# A nanobody at the aspartate loop of an Xcc1710-like domain

An aspartate in a loop of the target, an Xcc1710-like domain-containing protein from Pseudomonadota, was the most distinctive feature of this site, its carboxylate flanked by arginines from a 114-residue nanobody. The structures and binding effects described here were all calculated, with none measured by experiment.

Target sequence: MKLSPLLSKDKQVIKAYDSSGFDVNGKHYNASIFVTSNQTEIWNVEGDPQKLKYSDFEEYISNKNLDVLLVGTGIKFVMIPQQLRQSMRNVGIGVECMDTAAGCRTYNILLSEGRSVAAALMIAG

Starting nanobody: QVQLVESGGGLVQAEGSLRLSCLVSGDYSSIASLGWYRQAPGKQREFVARILGSGDIYYADSVRGRFTISKDNSKKTLYLQMGSLQPEDTAVYYCRLSWFSEYWGQGTQVTVSS

Co-folded model of the target and the binder:
Amino acid sequence: MKLSPLLSKDKQVIKAYDSSGFDVNGKHYNASIFVTSNQTEIWNVEGDPQKLKYSDFEEYISNKNLDVLLVGTGIKFVMIPQQLRQSMRNVGIGVECMDTAAGCRTYNILLSEGRSVAAALMIAG
Amino acid sequence: QVQLVESGGGLVQAEGSLRLSCLVSGDYSSIASLGWYRQAPGKQREFVARILGSGDIYYADSVRGRFTISKDNSKKTLYLQMGSLQPEDTAVYYCRLSWFSEYWGQGTQVTVSS
């Protein structure tokens, strides 16, 4: 019996990304995603990072005790609202904002270090 | 295995102060996130304060300015200095460590009398 597949299933690793979506542990997603170490969900969000609100994340962050949230803003970096950062800080979540490609890479790095990280990634196309 | 043991709770009058300690034992990385949460009777556990592996510190709005989180790496101890305590701060306080898994202490009771 091999335990490696179970460990791999319990850790959501972003294997690839392009303008059409993401490959997370071999499963393809053709939409924006919210990924944590143990699940990947479709992130129902409009494509303008400057309009992001706490409510766009609330159902995804609930009951997860996340430490860090990476926000991937698409093909290029776009600043997110200060009020969103403050709302996240109030529940103990540090927010880092970057383009989606950097978000994918940074998520994998932080995950491999054992950090309690999530990534909310807009499609880069 | 990581183990967390809280101490320093007790009964204190409103406007008083307490210092909670959390002794952390076992193998974990210095990049682990350490923090304090609390749970009042009949309520959900809520975030109080956290030190991330980066060194960044966050507080819940309800405690900002009154509570100070800190750690002493040589003693493997996380602290919560609580000042200006109010009855609504009454709760069981839990220490948390996050690195590959979540680890929680068993909690220490803080009771603030009016």

Numbering runs sequentially along each chain, without an antibody scheme. The aspartate, target D67, formed salt bridges with binder R50 and R96 and a hydrogen bond with binder S33. On one side, the nanobody's CDR3 loop met target E113 and G114. On the other, CDR2 and the framework covered the target from R89 to G94. Each design made one substitution in the running best, initially the starting nanobody, and was compared with it.

## CDR3 and the edge of CDR2

The first design, S98Y in CDR3, was predicted to be very harmful. The serine had only grazed target D67, G114 and S116, and with tyrosine the complex could not be modelled reliably. Such faint contacts offered little explanation for so large a loss.

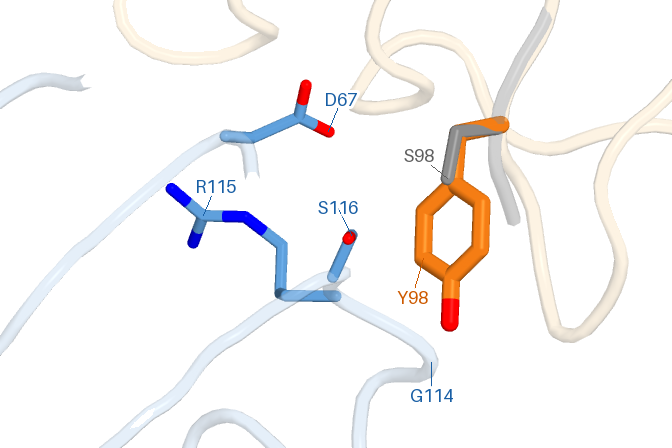
S98Y laid onto the earlier design's pose, with the old side chain gray, the new one orange, and target D67, G114, R115 and S116 blue. Throughout, dashed lines are the polar contacts of just the one model drawn; a bond that most other predictions lack is treated as absent in the text.

Y59G, in CDR2, was predicted to be helpful and became the running best. The tyrosine had brushed target R89 and N90, while glycine retained just a trace of contact with R89. No interaction was gained at this position. Removing the ring or freeing the backbone may have let neighbouring residues settle, but the contacts did not show this.

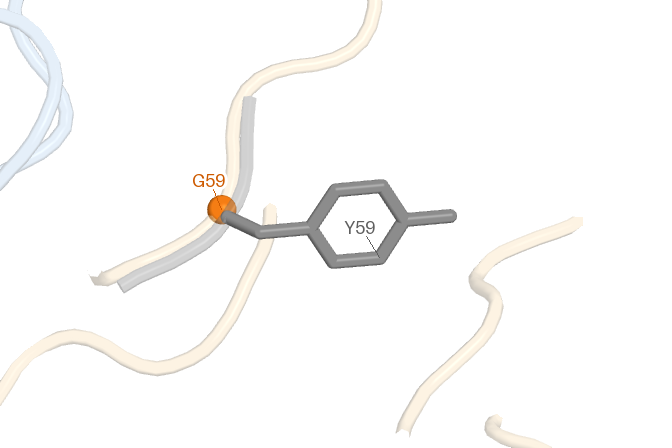
Y59G, with no target residue near enough to be drawn.

On this new background, S98E was predicted to do severe harm. The serine's light contact with target D67 and S116 gave way to an uncertain binding arrangement. A carboxylate so close to D67 could have been repelled by it.

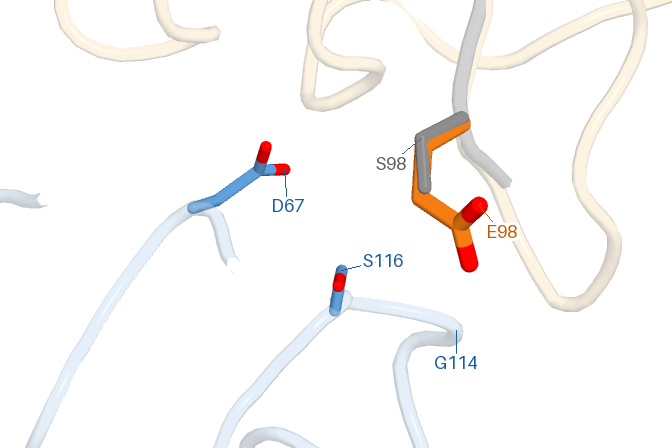
S98E with target D67, G114 and S116.

The opposite charge, S98K, was also predicted to be very harmful. Lysine might in principle have paired with target D67, but no dependable complex emerged. Binder R50 and R96 already served that aspartate, perhaps leaving no place for another cation. Neither charge was a useful replacement for the neutral serine.

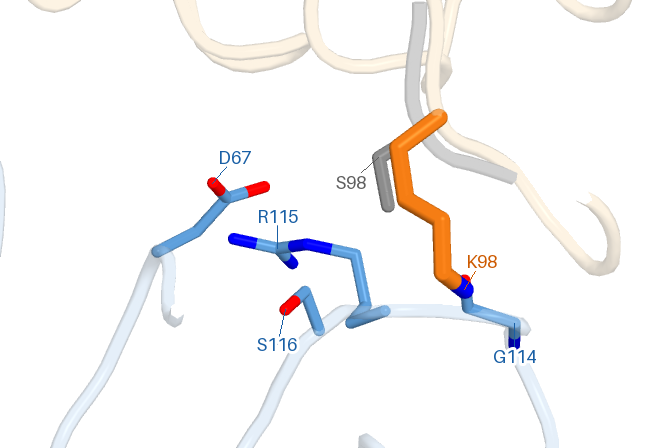
S98K with target D67, G114, R115 and S116.

Further along CDR3, E102Y was predicted to be highly harmful. The glutamate had formed a hydrogen bond with target N65, and the tyrosine variant had no trustworthy placement. A carboxylate is a good acceptor for an asparagine's amide hydrogens, and a bulky phenol probably could not reproduce that geometry.

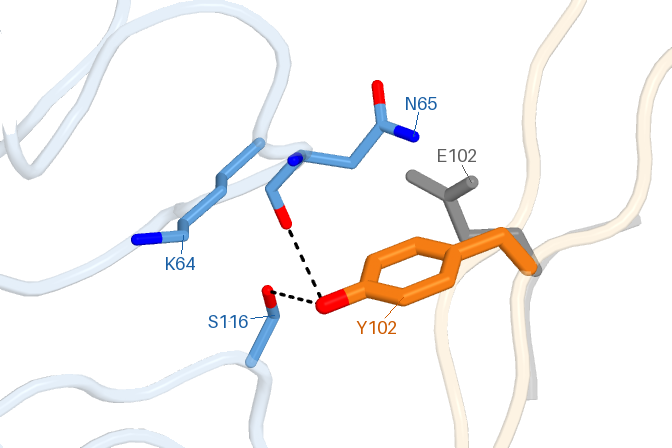
E102Y with target K64, N65 and S116.

S98T was predicted to be harmful, though less so than the charged substitutions. Threonine rested against target S116 more firmly than serine had, but lost the faint contact with D67. Closer packing alone was therefore not enough. Branching next to the backbone may have suited the loop poorly.

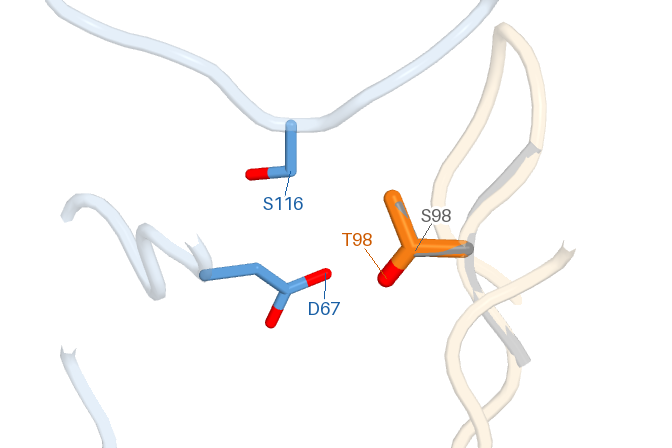
S98T with target D67 and S116.

## Around the aspartate

For S33R, in CDR1, the prediction was one of great harm. The serine's hydrogen bond to target D67 was well defined, whereas the arginine variant could not be docked with confidence. Although arginine complements aspartate in charge, it probably overshot a distance suited to a short hydroxyl side chain and crowded the binder arginines already there.

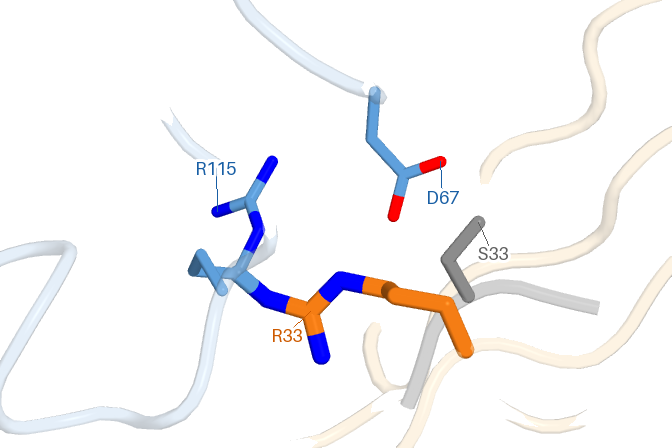
S33R with target D67 and R115.

R96N, at the base of CDR3, was predicted to be very harmful as well. The arginine had linked neighbouring target residues, forming a salt bridge with D67 and a hydrogen bond to the backbone of N65. Asparagine left the complex in doubt, presumably because it had neither the charge nor the reach for this role.

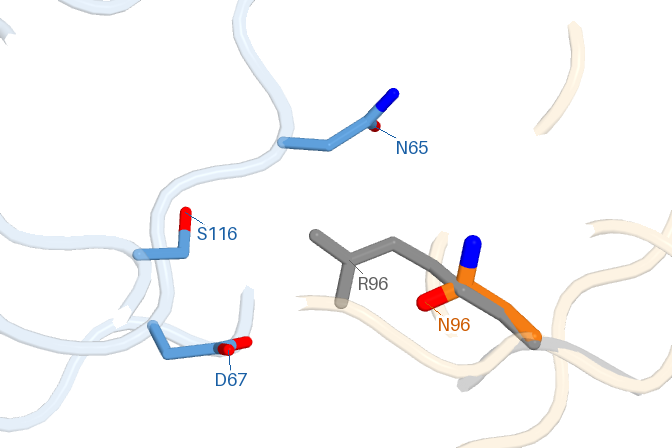
R96N laid onto the earlier design's pose, with target N65, D67 and S116.

## The CDR3 tip and the base of the loop

F100N was predicted to be harmful. The phenylalanine had lain across target S112, E113 and G114, with a backbone-to-backbone hydrogen bond to G114. Asparagine kept that bond but gave up the packing, and binder R50 also lost a hydrogen bond to the backbone of target D67. The ring thus appeared to add something that backbone pairing could not supply.

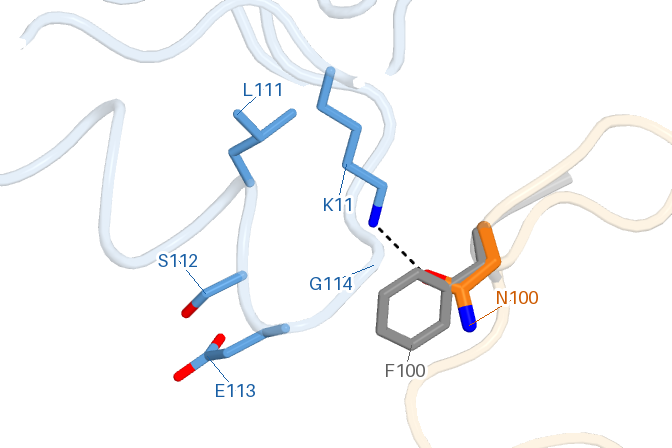
F100N with target K11, L111, S112, E113 and G114.

Removing the side chain altogether, in F100G, was predicted to be very harmful. Glycine could in principle still have paired with the backbone of target G114, yet no credible complex was found. Besides forfeiting the ring's contact surface, it may have made the loop too flexible to present its backbone.

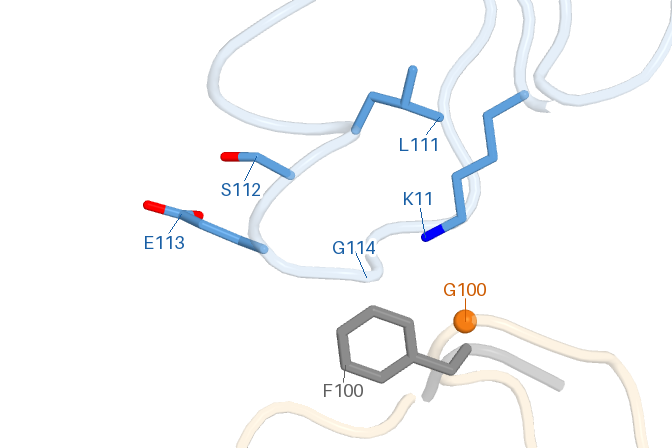
F100G with target K11, L111, S112, E113 and G114.

Severe harm was predicted for R96I. Isoleucine could replace neither the arginine's salt bridge to target D67 nor its hydrogen bond to the N65 backbone, and the nanobody's position became uncertain. Together with R96N, this suggested a need for a long, positively charged donor.

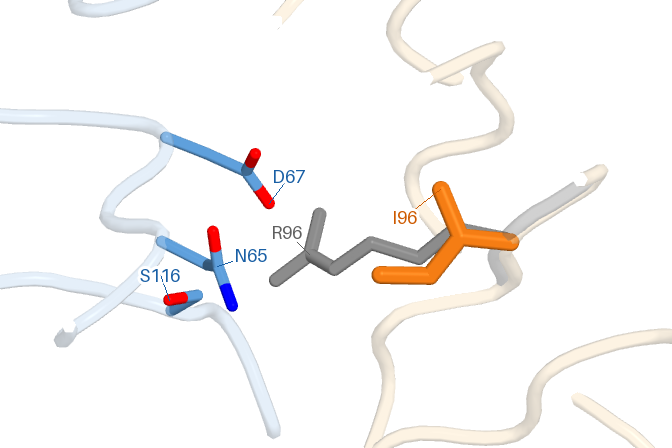
R96I laid onto the earlier design's pose, with target N65, D67 and S116.

## CDR2 and CDR1 beside the centre

L52Y, in CDR2, was predicted to be highly harmful. The leucine made only marginal contact with target D67 in the running best, but tyrosine yielded no reliable binding mode. A longer, rigid ring may have disturbed the polar network around the aspartate. Light contact did not necessarily mean spare room.

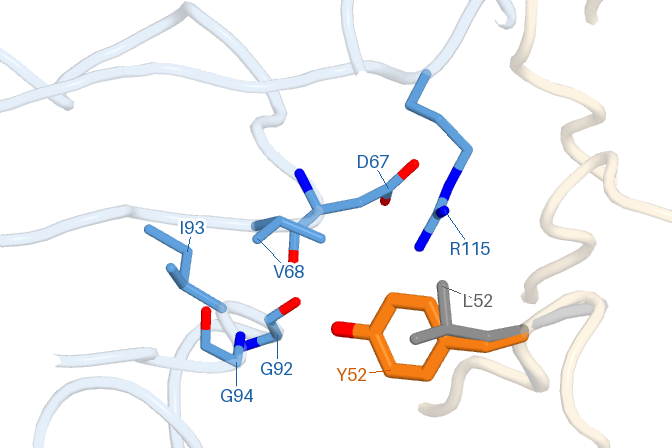
L52Y laid onto the earlier design's pose, with target D67, V68, G92, I93, G94 and R115.

The CDR1 substitution I31T was predicted to be harmful. Isoleucine had leaned against target E113, and threonine kept that contact while adding a hydrogen bond to the E113 backbone. The bond may not have repaid the loss of nonpolar surface and the cost of stripping water from a hydroxyl.

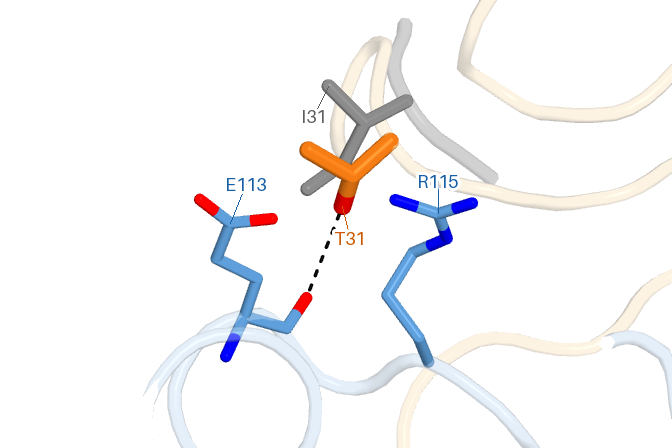
I31T with target E113 and R115.

## CDR3 between the target's loops

S98N was predicted to be very harmful. Like serine, asparagine skimmed target D67 and S116, and it also reached N65, but only faintly. The amide found no hydrogen-bond partner on the target, though these small differences did not account for the size of the loss.

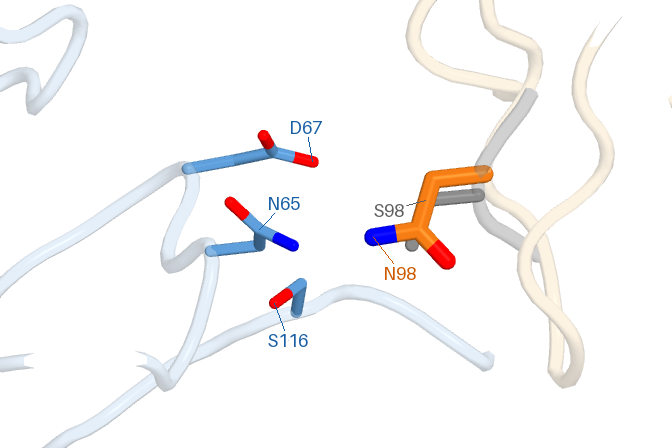
S98N with target N65, D67 and S116.

S98Y, now made in the presence of Y59G, was predicted to be helpful and was carried forward as the running best. Where serine had grazed target D67 and S116, tyrosine lay against R115 and S116. Elsewhere, binder Y37 came to rest on target N65, while binder R50 lost its hydrogen bond to the D67 backbone. A broad ring plausibly suited the flat and aliphatic parts of an arginine. However, the same substitution had fared very badly in the starting nanobody, which differed only at position 59. The contacts did not explain the reversal, so the benefit may depend on background or reflect uncertainty in the prediction.

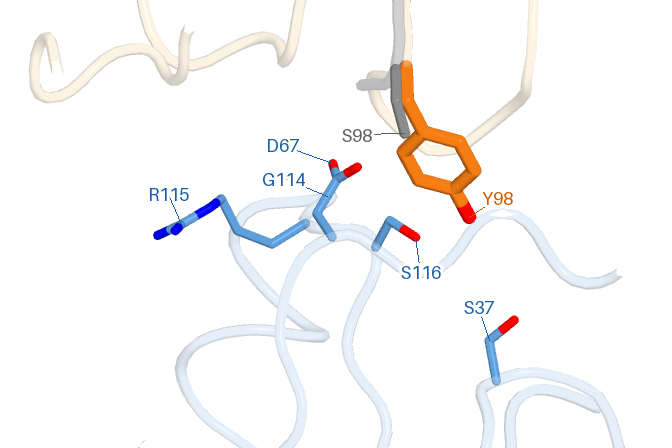
S98Y with target S37, D67, G114, R115 and S116.

Great harm was predicted for E102T. The glutamate had still been hydrogen-bonded to target N65, and with threonine no convincing complex remained. Threonine was probably too short to reach. Since tyrosine had also done badly, a hydroxyl seemed a poor stand-in for this carboxylate.

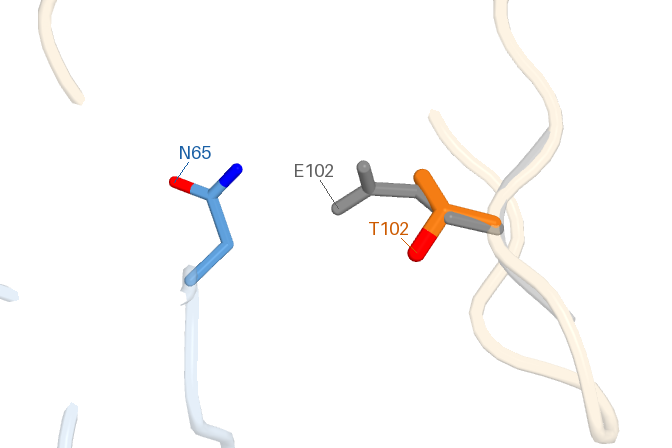
E102T laid onto the earlier design's pose, with target N65.

## The CDR2 flank

Y58L was predicted to be helpful and became the running best. Tyrosine had touched target R89 and G94, whereas leucine kept R89 and settled against G92 and I93. The compact aliphatic side chain may have fitted this glycine-rich stretch more closely. Binder Y37 also gained a hydrogen bond to target N65. The gain came even though binder R50 lost its packing against target G92 and binder D56 approached the like-charged target E96.

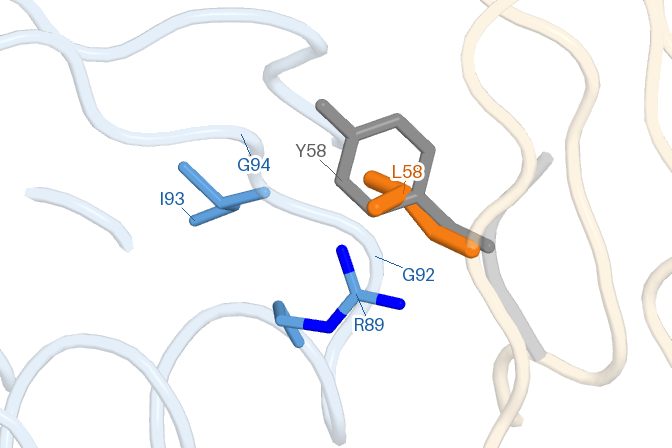
Y58L with target R89, G92, I93 and G94.

## The assembled interface

The best design overall carried Y58L+Y59G+S98Y. It was predicted to bind far better than the starting nanobody, and its interface was modelled with confidence.

Final nanobody: QVQLVESGGGLVQAEGSLRLSCLVSGDYSSIASLGWYRQAPGKQREFVARILGSGDILGADSVRGRFTISKDNSKKTLYLQMGSLQPEDTAVYYCRLYWFSEYWGQGTQVTVSS

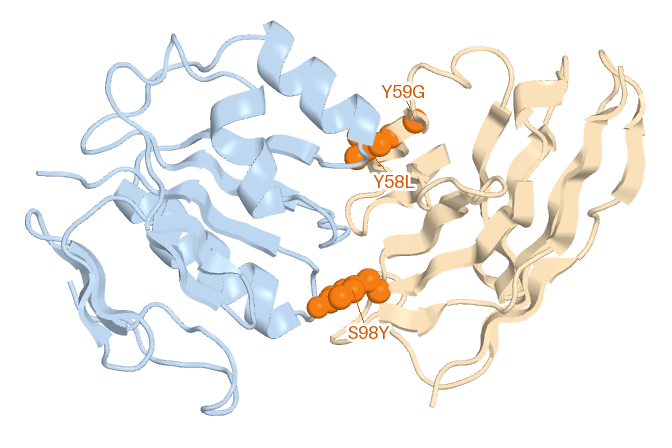
The whole final complex, with the target pale blue, the binder pale orange, and the side chains that differ from the start as orange spheres.

## What the target asks of a binder

The predictions favored a precise polar centre. Target D67 was best served by a small hydroxyl at binder position 33 and arginine at 96, alongside the untested binder R50. Target N65 was met by glutamate at binder position 102 and by framework Y37.

Around that centre, they favored nonpolar surface of suitable shape: isoleucine at binder position 31 and phenylalanine at 100 against the target's S112 to R115 stretch, leucine at 52 beside target D67, and leucine at 58 against target R89, G92 and I93. Glycine was preferred to tyrosine at binder position 59, and only in its presence was tyrosine favored at 98. Binder F47, D61 and W99 also contacted the target but were never varied.

The predictions argued against adding charge or bulk at binder positions 33 and 52, placing a charged or small polar replacement at 98, giving up R96 or E102, and trading the nonpolar side chains at 31 and 100 for smaller ones, even when a new hydrogen bond was on offer.